Side-chain swaps in a nanobody against a YCII-related domain

The target is a bacterial YCII-related domain-containing protein: MENRTKSKFLVIYQDLNYDIPFTPELSDELTKKHVEHCRDLDSRGILFLCGPVMGEEKGMFILSAESLEEAEDCVNRDPFIINKCYKSYVINEIEEANAGNNYLLEKYLSGE

The starting nanobody, numbered sequentially like the target, is: QVQLAESGGGLVQPGGSLRLSCSASGGINFILAMGWYRQAPGKQRELVASIRLYKSSTTNYADSVKGRFTISRDNVEKRVYLEMNNLKPEDTAVYYCNAVTLLGNYWGQGTQVTVSS

Structure prediction before any mutation:
């Protein structure tokens, strides 16, 4: 049996690019393409959660992927990244803490 | 999301002046640009003036209003103004405020400007 271990990756889009001459038409076009990208990731089981970071000029994704490379490939195909709407992003693997693993308590107590 | 409220329209004689105001409220993401569009009966909506809201306040004007209209902003309150001077009958239209964000753009309900003797 192949072990299809997936990890969670937190992605933060940052450095919003004010040099792009946004118009209502361009905003509508990029928003539609971005949502299509999100729908594609969701259909492939990769999208866990996404949204704008309220109060900051940032966007956020939590991706469920088999590797950092897969997660980076997904991010690099986002129309917002392709069109440099954000000039950079940060991506870090995270470990999910939830009720099913008692918020990682046993792991913390064992020193792992 | 962003909600826009326009004010300042009205009836004015040719050569007169008006000042439009637009404020943004609601669940505000960062607004990249704001502007004014207008639509006269039987015509398509057209850009009047726009202003970018970060670092430098780059402005853009329709040729038909250059030298007569001035767009400006209040950075603290997410508000823009349109100073309209030397108004002409051709300026008669509904004026709409617009705010552009990365995740969509937003329009006000419009304010009527009527230039008539």
């Amino acid at each position: 049996m192949e072990n299809r271990t997936k990890s969670k990756f937190l992605v933060i889009y940052q450095d919003l690019n004010y040099d792009i001459p946004f118009t209502p038409e361009l905003s509508d076009e990029l928003t539609k393409k971005h949502v299509e990208h999100c729908r594609d990731l969701d259909s492939r089981g990769i999208l866990f959660l996404c949204g704008p970071v309220m109060g900051e000029e940032k966007g956020m994704f939590i991706l469920s992927a088999e590797s950092l490379e897969e997660a980076e490939d997904c991010v690099n195909r986002d129309p917002f990244i392709i069109n440099k709407c954000y000039k950079s992003y940060v991506i870090n693997e995270i470990e999910e803490a939830n009720a099913g693993n008692n918020y990682l308590l046993e792991k913390y107590l064992s020193g792992e | 999301q962003v909600q826009l409220a326009e004010s300042g329209g009205g009836l004015v004689q040719p050569g007169g002046s008006l000042r439009l105001s637009c404020s943004a409220s609601g669940g505000i993401n960062f607004i990249l640009a704001m502007g004014w569009y207008r639509q006269a009966p039987g015509k398509q909506r057209e850009l009047v003036a726009s202003i970018r809201l970060y670092k430098s306040s780059t402005t853009n004007y329709a040729d038909s209003v250059k030298g007569r209209f001035t767009i400006s902003r209040d950075n603290v309150e997410k508000r823009v103004y349109l100073e309209m001077n030397n108004l002409k009958p051709e300026d008669t239209a509904v004026y709409y405020c617009n705010a552009v964000t990365l995740l969509g753009n937003y329009w006000g309900q419009g304010t009527q400007v009527t230039v008539s003797s």

Every structure and binding effect described here comes from computation, and none from experiment.

The first variant puts glutamine in place of the binder's Arg52 in CDR2 and aspartate in place of Asn98 in CDR3. Predicted binding goes down relative to the starting design, our baseline. Arg52 only brushes the target's Tyr18 to Pro21 stretch, and Asn98 only brushes its Pro24. The variant has no reliable modelled pose, so there are no new contacts to explain the loss.

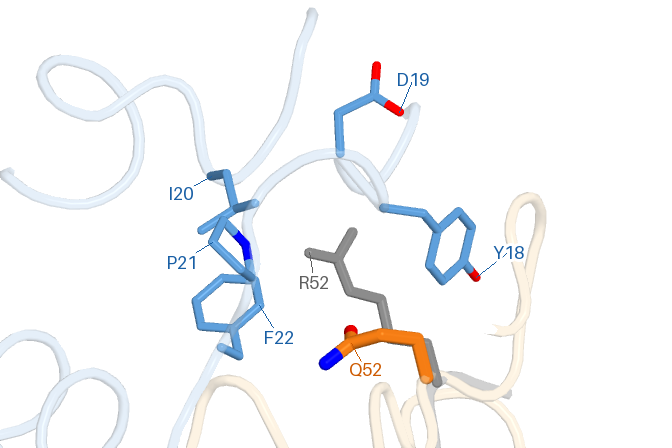
Glutamine in place of Arg52 near target residues Tyr18 to Phe22, with the old side chain gray, the new one orange and the target blue. These views use one predicted model apiece and draw its polar contacts as dashes; the description keeps to bonds found in a majority of the models.

The effect of glutamine in place of Ala33 in CDR1, again with aspartate in place of Asn98, is predicted to be negative. Ala33 has no steady contact to lose, yet the complex again cannot be placed with confidence. The shared aspartate is a suspect, perhaps because a charge near the target's nonpolar Pro24 is costly.

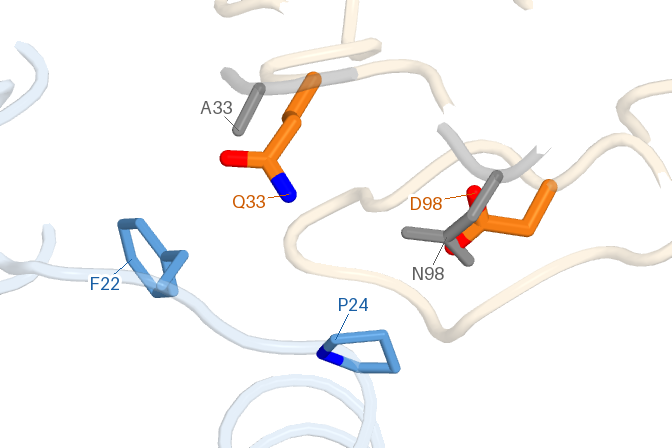
Aspartate in place of Asn98 and glutamine in place of Ala33, with the target's Phe22 and Pro24.

The sequence containing glutamine in place of Asn98 and lysine in place of Gly104, both in CDR3, is expected to bind more loosely. In the baseline, the backbone of Gly104 hydrogen-bonds to Ser27 and Thr31 on a target helix. A long side chain might hinder so close an approach, though the variant's pose is too uncertain to tell.

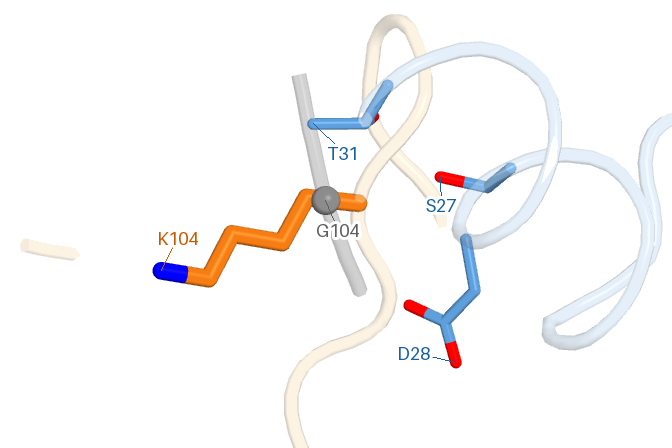
Lysine in place of Gly104, laid onto the earlier design's pose beside the target's Ser27, Asp28 and Thr31.

Next comes isoleucine in place of Leu32 in CDR1, with aspartate in place of Asn98. The predicted hold on the target is looser. Leu32 nestles against the target's Leu16, Tyr18 and Phe22, a hydrophobic patch that an isomer branching nearer the backbone may fit less well. No dependable pose emerges, however, as with every swap at Asn98 so far. The baseline stays.

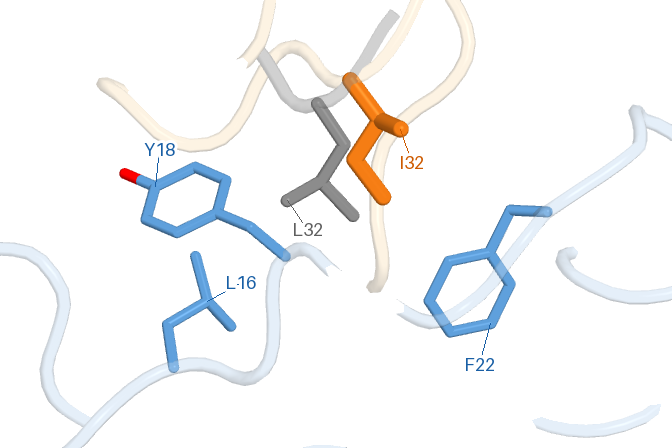
Isoleucine in place of Leu32, with the target's Leu16, Tyr18 and Phe22.

Where CDR3 takes lysine in place of Thr101 and isoleucine in place of Leu103, predicted affinity climbs. Lys101 keeps the hydrogen bond to the target's Ser27, which needs only backbone. Ile103 stays against the target's Phe80 but leaves its Pro52. The binder's Leu102 gains contact with Leu16 and trades its backbone bond from Thr31 to Ser27, while Gly104 loses its bonds to that helix. These mixed changes do not clearly explain the gain. Both swaps enter the baseline.

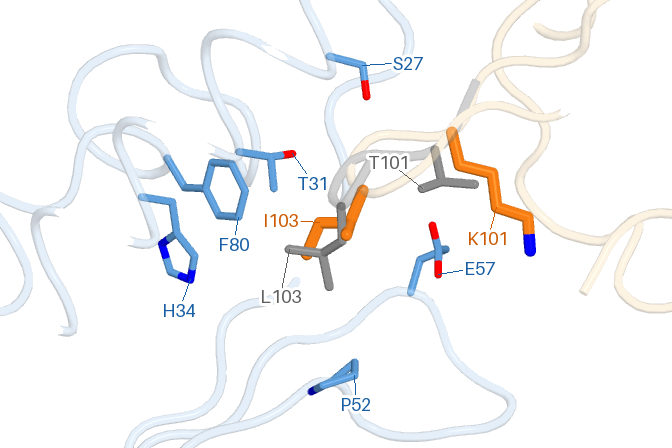
Isoleucine in place of Leu103 and lysine in place of Thr101, with target residues including Ser27, Thr31, Pro52 and Phe80.

With phenylalanine in place of Tyr54 in CDR2 and arginine in place of Leu102 in CDR3, predicted binding goes down sharply. Tyr54 rests on the target's Tyr18, while Leu102 sits among its Leu16, Phe22, Phe80, Cys85 and Tyr86. The variant yields no trustworthy pose. Pushing a charge into that greasy pocket seems a likelier cause than removing a hydroxyl.

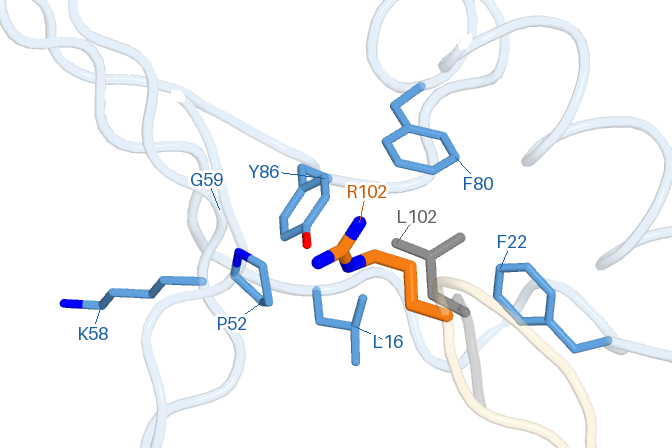
Arginine in place of Leu102, with target residues including Leu16, Phe22, Phe80 and Tyr86.

The predicted effect of glutamine in place of Arg52 and serine in place of Tyr54 is positive. Arg52, in this baseline, touches the target's Pro21 and hydrogen-bonds to the backbone of Asp19. Gln52 does both and adds a bond to the backbone of Tyr18, as suits an amide that can both donate and accept. Ser54 still reaches Tyr18. In CDR1, Asn29 meets the target's Glu57, and Phe30 leaves Glu56, gaining Pro52 and a backbone bond to Glu57. Both swaps are kept, which makes Asp98 the likelier problem in the first variant.

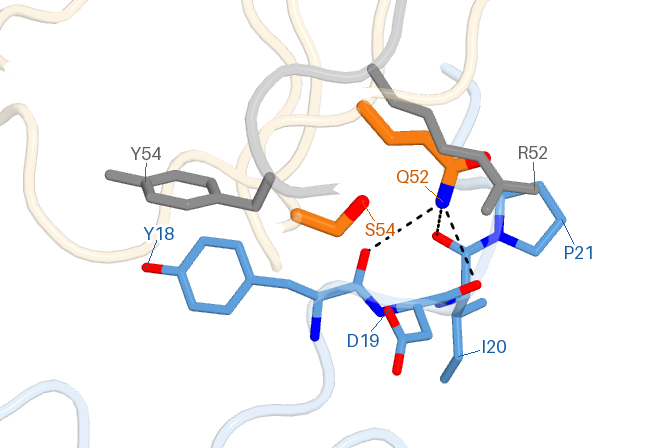
Glutamine in place of Arg52 and serine in place of Tyr54, beside target residues Tyr18 to Pro21.

A variant containing glutamine in place of Ala33 and methionine in place of Leu53 in CDR2 is predicted to bind more loosely. Where Ala33 only grazes the target's Phe22, Gln33 leans on it and bonds to its backbone. Met53 touches Tyr18 as leucine did. But the binder's Val100 loses Thr23 and Pro24, and Gln52 loses Pro21, so the new hydrogen bonds here and elsewhere may come at the expense of a snug fit.

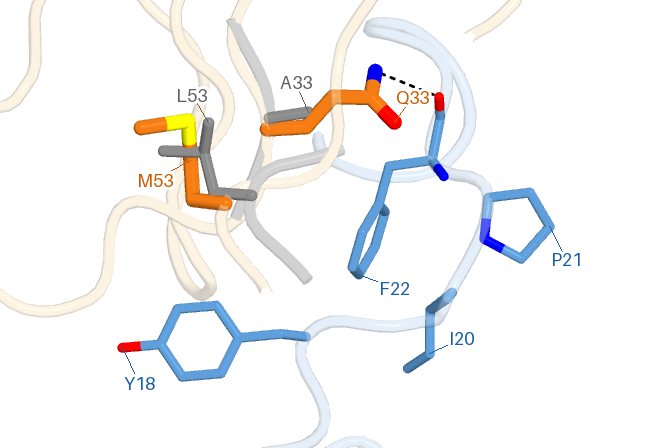
Glutamine in place of Ala33 and methionine in place of Leu53, with the target's Tyr18, Ile20, Pro21 and Phe22.

Now CDR1 takes lysine in place of Ile31 and leucine in place of Ala33. The modelled hold is much looser. Lys31 lies against the target's Tyr18, which isoleucine hardly reached, but Leu33 only skims Phe22 and Thr23. Although the binder's Asn29 and Leu102 gain contacts, Phe30 loses Leu16, Pro52 and its backbone bond to Glu57. The swaps may be unseating that part of the loop.

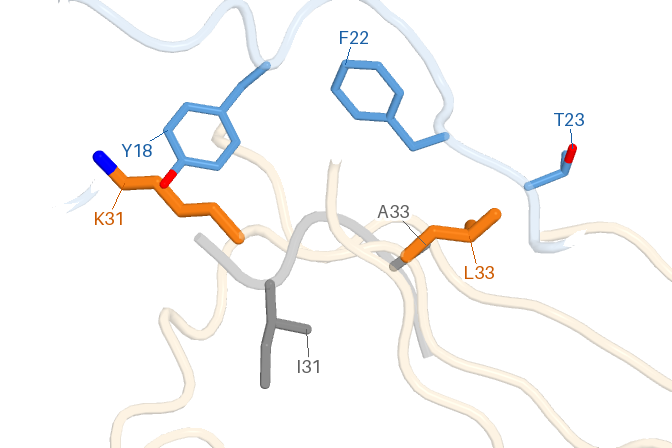
Lysine in place of Ile31 and leucine in place of Ala33 near the target's Tyr18, Phe22 and Thr23, with the old binder laid onto the new pose.

Where threonine stands in place of Leu32 and proline in place of Val100 in CDR3, predicted affinity falls steeply. The shorter, more polar Thr32 keeps the target's Leu16 and Tyr18 but misses Phe22. Pro100 keeps Phe22 and Thr23 but loses Pro24, and the binder's Leu102 loses its backbone bond to Ser27. Thinner hydrophobic cover and proline's constrained backbone could both contribute.

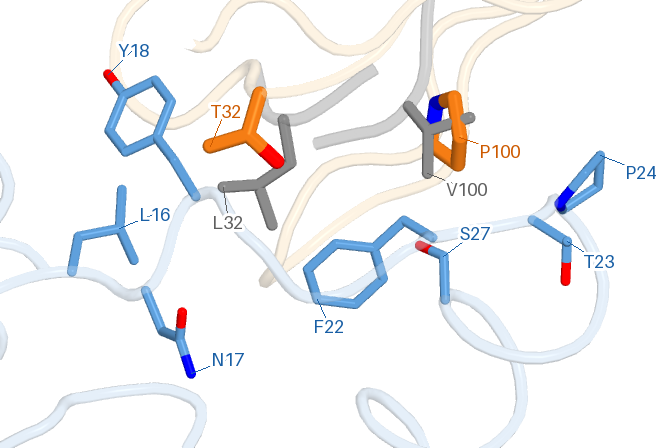
Proline in place of Val100 and threonine in place of Leu32, with target residues including Leu16, Tyr18, Phe22 and Pro24.

With alanine in place of Val100 and serine in place of Asn105, both in CDR3, predicted binding goes up. Ala100 makes only glancing contact where valine pressed on the target's Phe22, Thr23 and Pro24. Ser105 keeps asparagine's contact with Pro24 and hydrogen bond to Asp28, and adds a backbone bond to Asp28. The binder's Ala33 now meets Phe22, Gln52 bonds to that residue's backbone, and Asn98 settles on Pro24, although Leu102 lets go of Phe22 and Ser27. Smaller side chains may let the surfaces sit closer. This becomes the baseline.

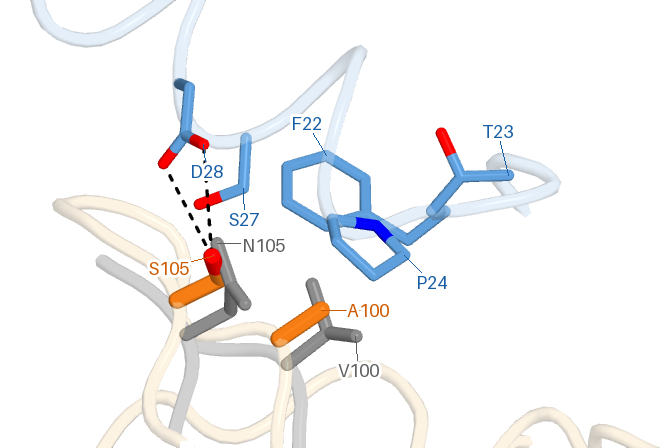
Alanine in place of Val100 and serine in place of Asn105, with the target's Phe22, Thr23, Pro24, Ser27 and Asp28.

On this baseline, the predicted effect of glutamine in place of Ala33 and methionine in place of Leu53 is about neutral. Each keeps its predecessor's target partner, Phe22 and Tyr18 respectively, and the binder's Ala100 draws against Phe22 and Pro24. The same pair hurt earlier, so perhaps the smaller residue at 100 leaves room for glutamine. Neither swap is kept.

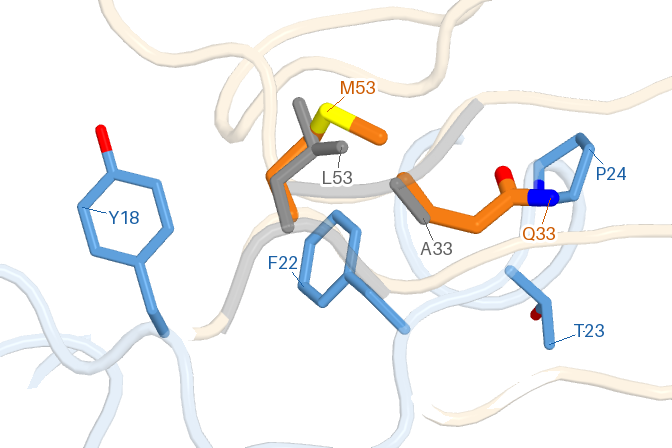
Glutamine in place of Ala33 and methionine in place of Leu53, with the target's Tyr18, Phe22, Thr23 and Pro24.

The sequence containing phenylalanine in place of Leu53 and arginine in place of Gly104 is expected to bind far more loosely. Phe53 still touches the target's Tyr18. Arg104 retains the backbone bonds to Ser27 and Thr31 that glycine has regained in this baseline. However, the binder's Ser105 loses a hydrogen bond to Asp28, and Ala33 loses Phe22. Bulk beside the helix may be responsible, echoing the variant with lysine at 104, though neither was tested alone.

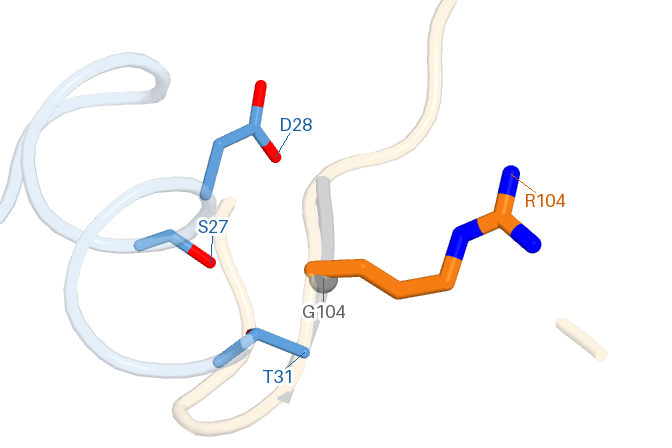
Arginine in place of Gly104, with the target's Ser27, Asp28 and Thr31.

The next swaps are aspartate in place of Leu53 and phenylalanine in place of Ile103. The predicted hold is neither clearly tighter nor looser. Asp53 still contacts the target's Tyr18, suggesting that this spot need not be hydrophobic. Phe103 keeps Phe80 and exchanges Thr31 for Pro52, while the binder's Gln52 gives up Pro21 and bonds to the backbone of Tyr18 and Ile20. The trades appear to cancel, and the baseline stands.

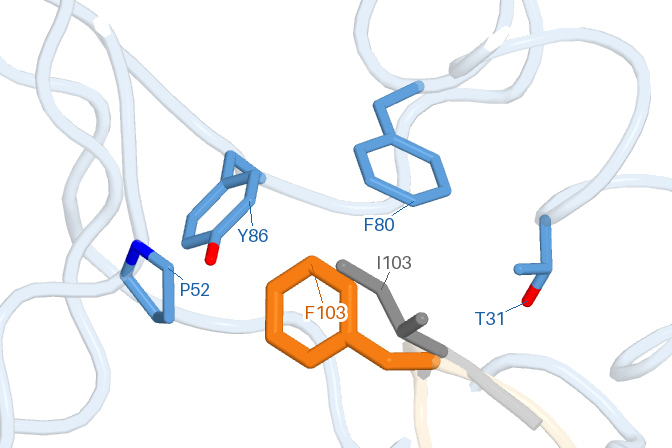
Phenylalanine in place of Ile103, with the target's Thr31, Pro52, Phe80 and Tyr86.

Where methionine goes in place of Ile31 and phenylalanine in place of Ala33, predicted affinity drops a long way. Met31, like isoleucine, hardly reaches the target's Tyr18. Phe33 extends alanine's contact with Phe22 to Thr23 and Pro24, but the binder's Phe30 loses Pro52, Lys58 and its backbone bond to Glu57. As with the earlier swaps at these two positions, added bulk may be levering CDR1 out of place.

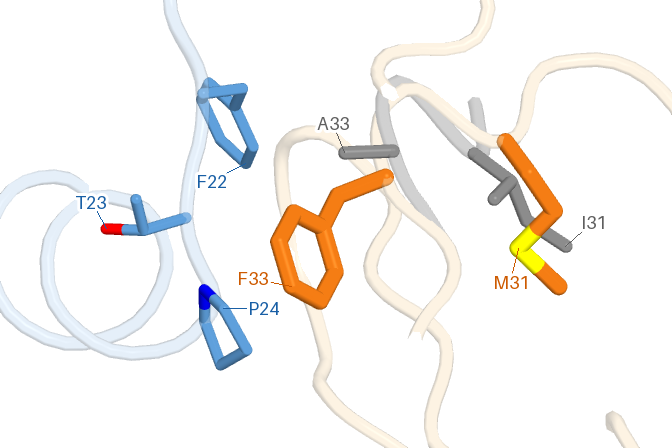
Phenylalanine in place of Ala33 and methionine in place of Ile31, with the target's Phe22, Thr23 and Pro24.

With phenylalanine in place of Ala100 and threonine in place of Lys101, predicted binding goes down heavily. Ala100 sits lightly by the target's Phe22 to Pro24 and Ser27, and Lys101 bonds to Ser27 through its backbone. No credible pose is found for the variant. Threonine made that same bond in the starting design, so an oversized ring at 100 is the likelier cause.

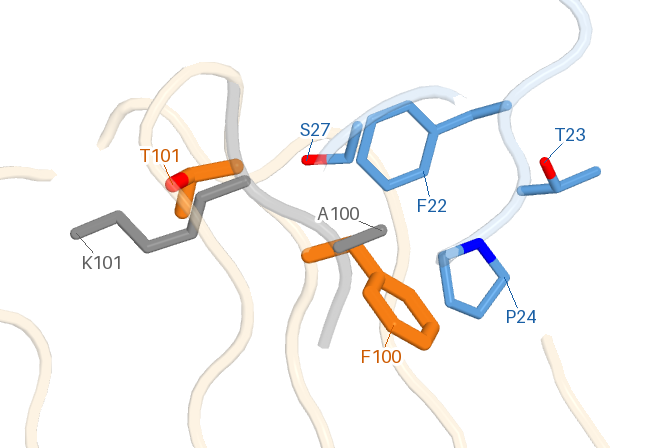
Phenylalanine in place of Ala100 and threonine in place of Lys101, with the target's Phe22, Thr23, Pro24 and Ser27.

The best design carries Gln52, Ser54, Ala100, Lys101, Ile103 and Ser105. It has a confidently modelled interface and is predicted to bind far better than the start, though its swaps arrived in pairs and none earns the credit alone.

Its sequence is: QVQLAESGGGLVQPGGSLRLSCSASGGINFILAMGWYRQAPGKQRELVASIQLSKSSTTNYADSVKGRFTISRDNVEKRVYLEMNNLKPEDTAVYYCNAAKLIGSYWGQGTQVTVSS

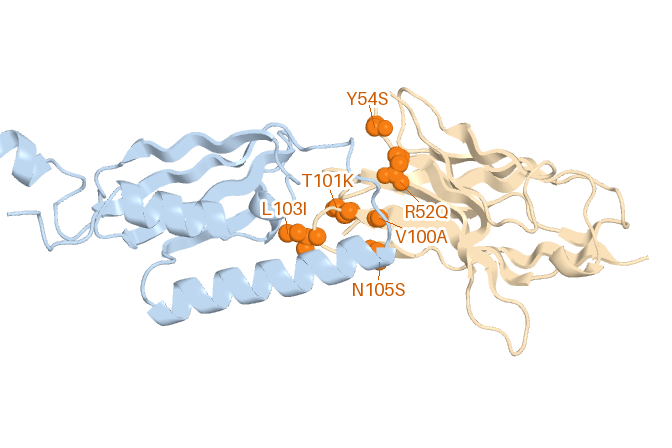
The whole final complex, with the target pale blue, the binder pale orange and the side chains that differ from the start as orange spheres.

The predictions favor hydrophobic side chains on this target's nonpolar patches: the binder's Leu32 against Leu16, Tyr18 and Phe22, Leu102 against Phe80, Cys85 and Tyr86, and isoleucine or phenylalanine at 103 against Phe80. The binder's Phe30 is best left seated on Pro52, Glu57 and Lys58, with framework Tyr37 and Trp107 covering Pro24.

Elsewhere they favor a close fit and hydrogen bonds. The binder's Gln52 engages the backbone of the target's Tyr18 to Phe22 loop, with serine sufficient at 54. Lys101, Gly104 and Ser105 bond to the target helix at Ser27, Thr31 and Asp28, largely through their own backbones, and alanine suits binder positions 33 and 100. With the caution that every swap had a partner, the predictions argue against large hydrophobic residues at those two positions, long charged ones at 102 or 104, and replacing Ile31, Leu32 or Asn98.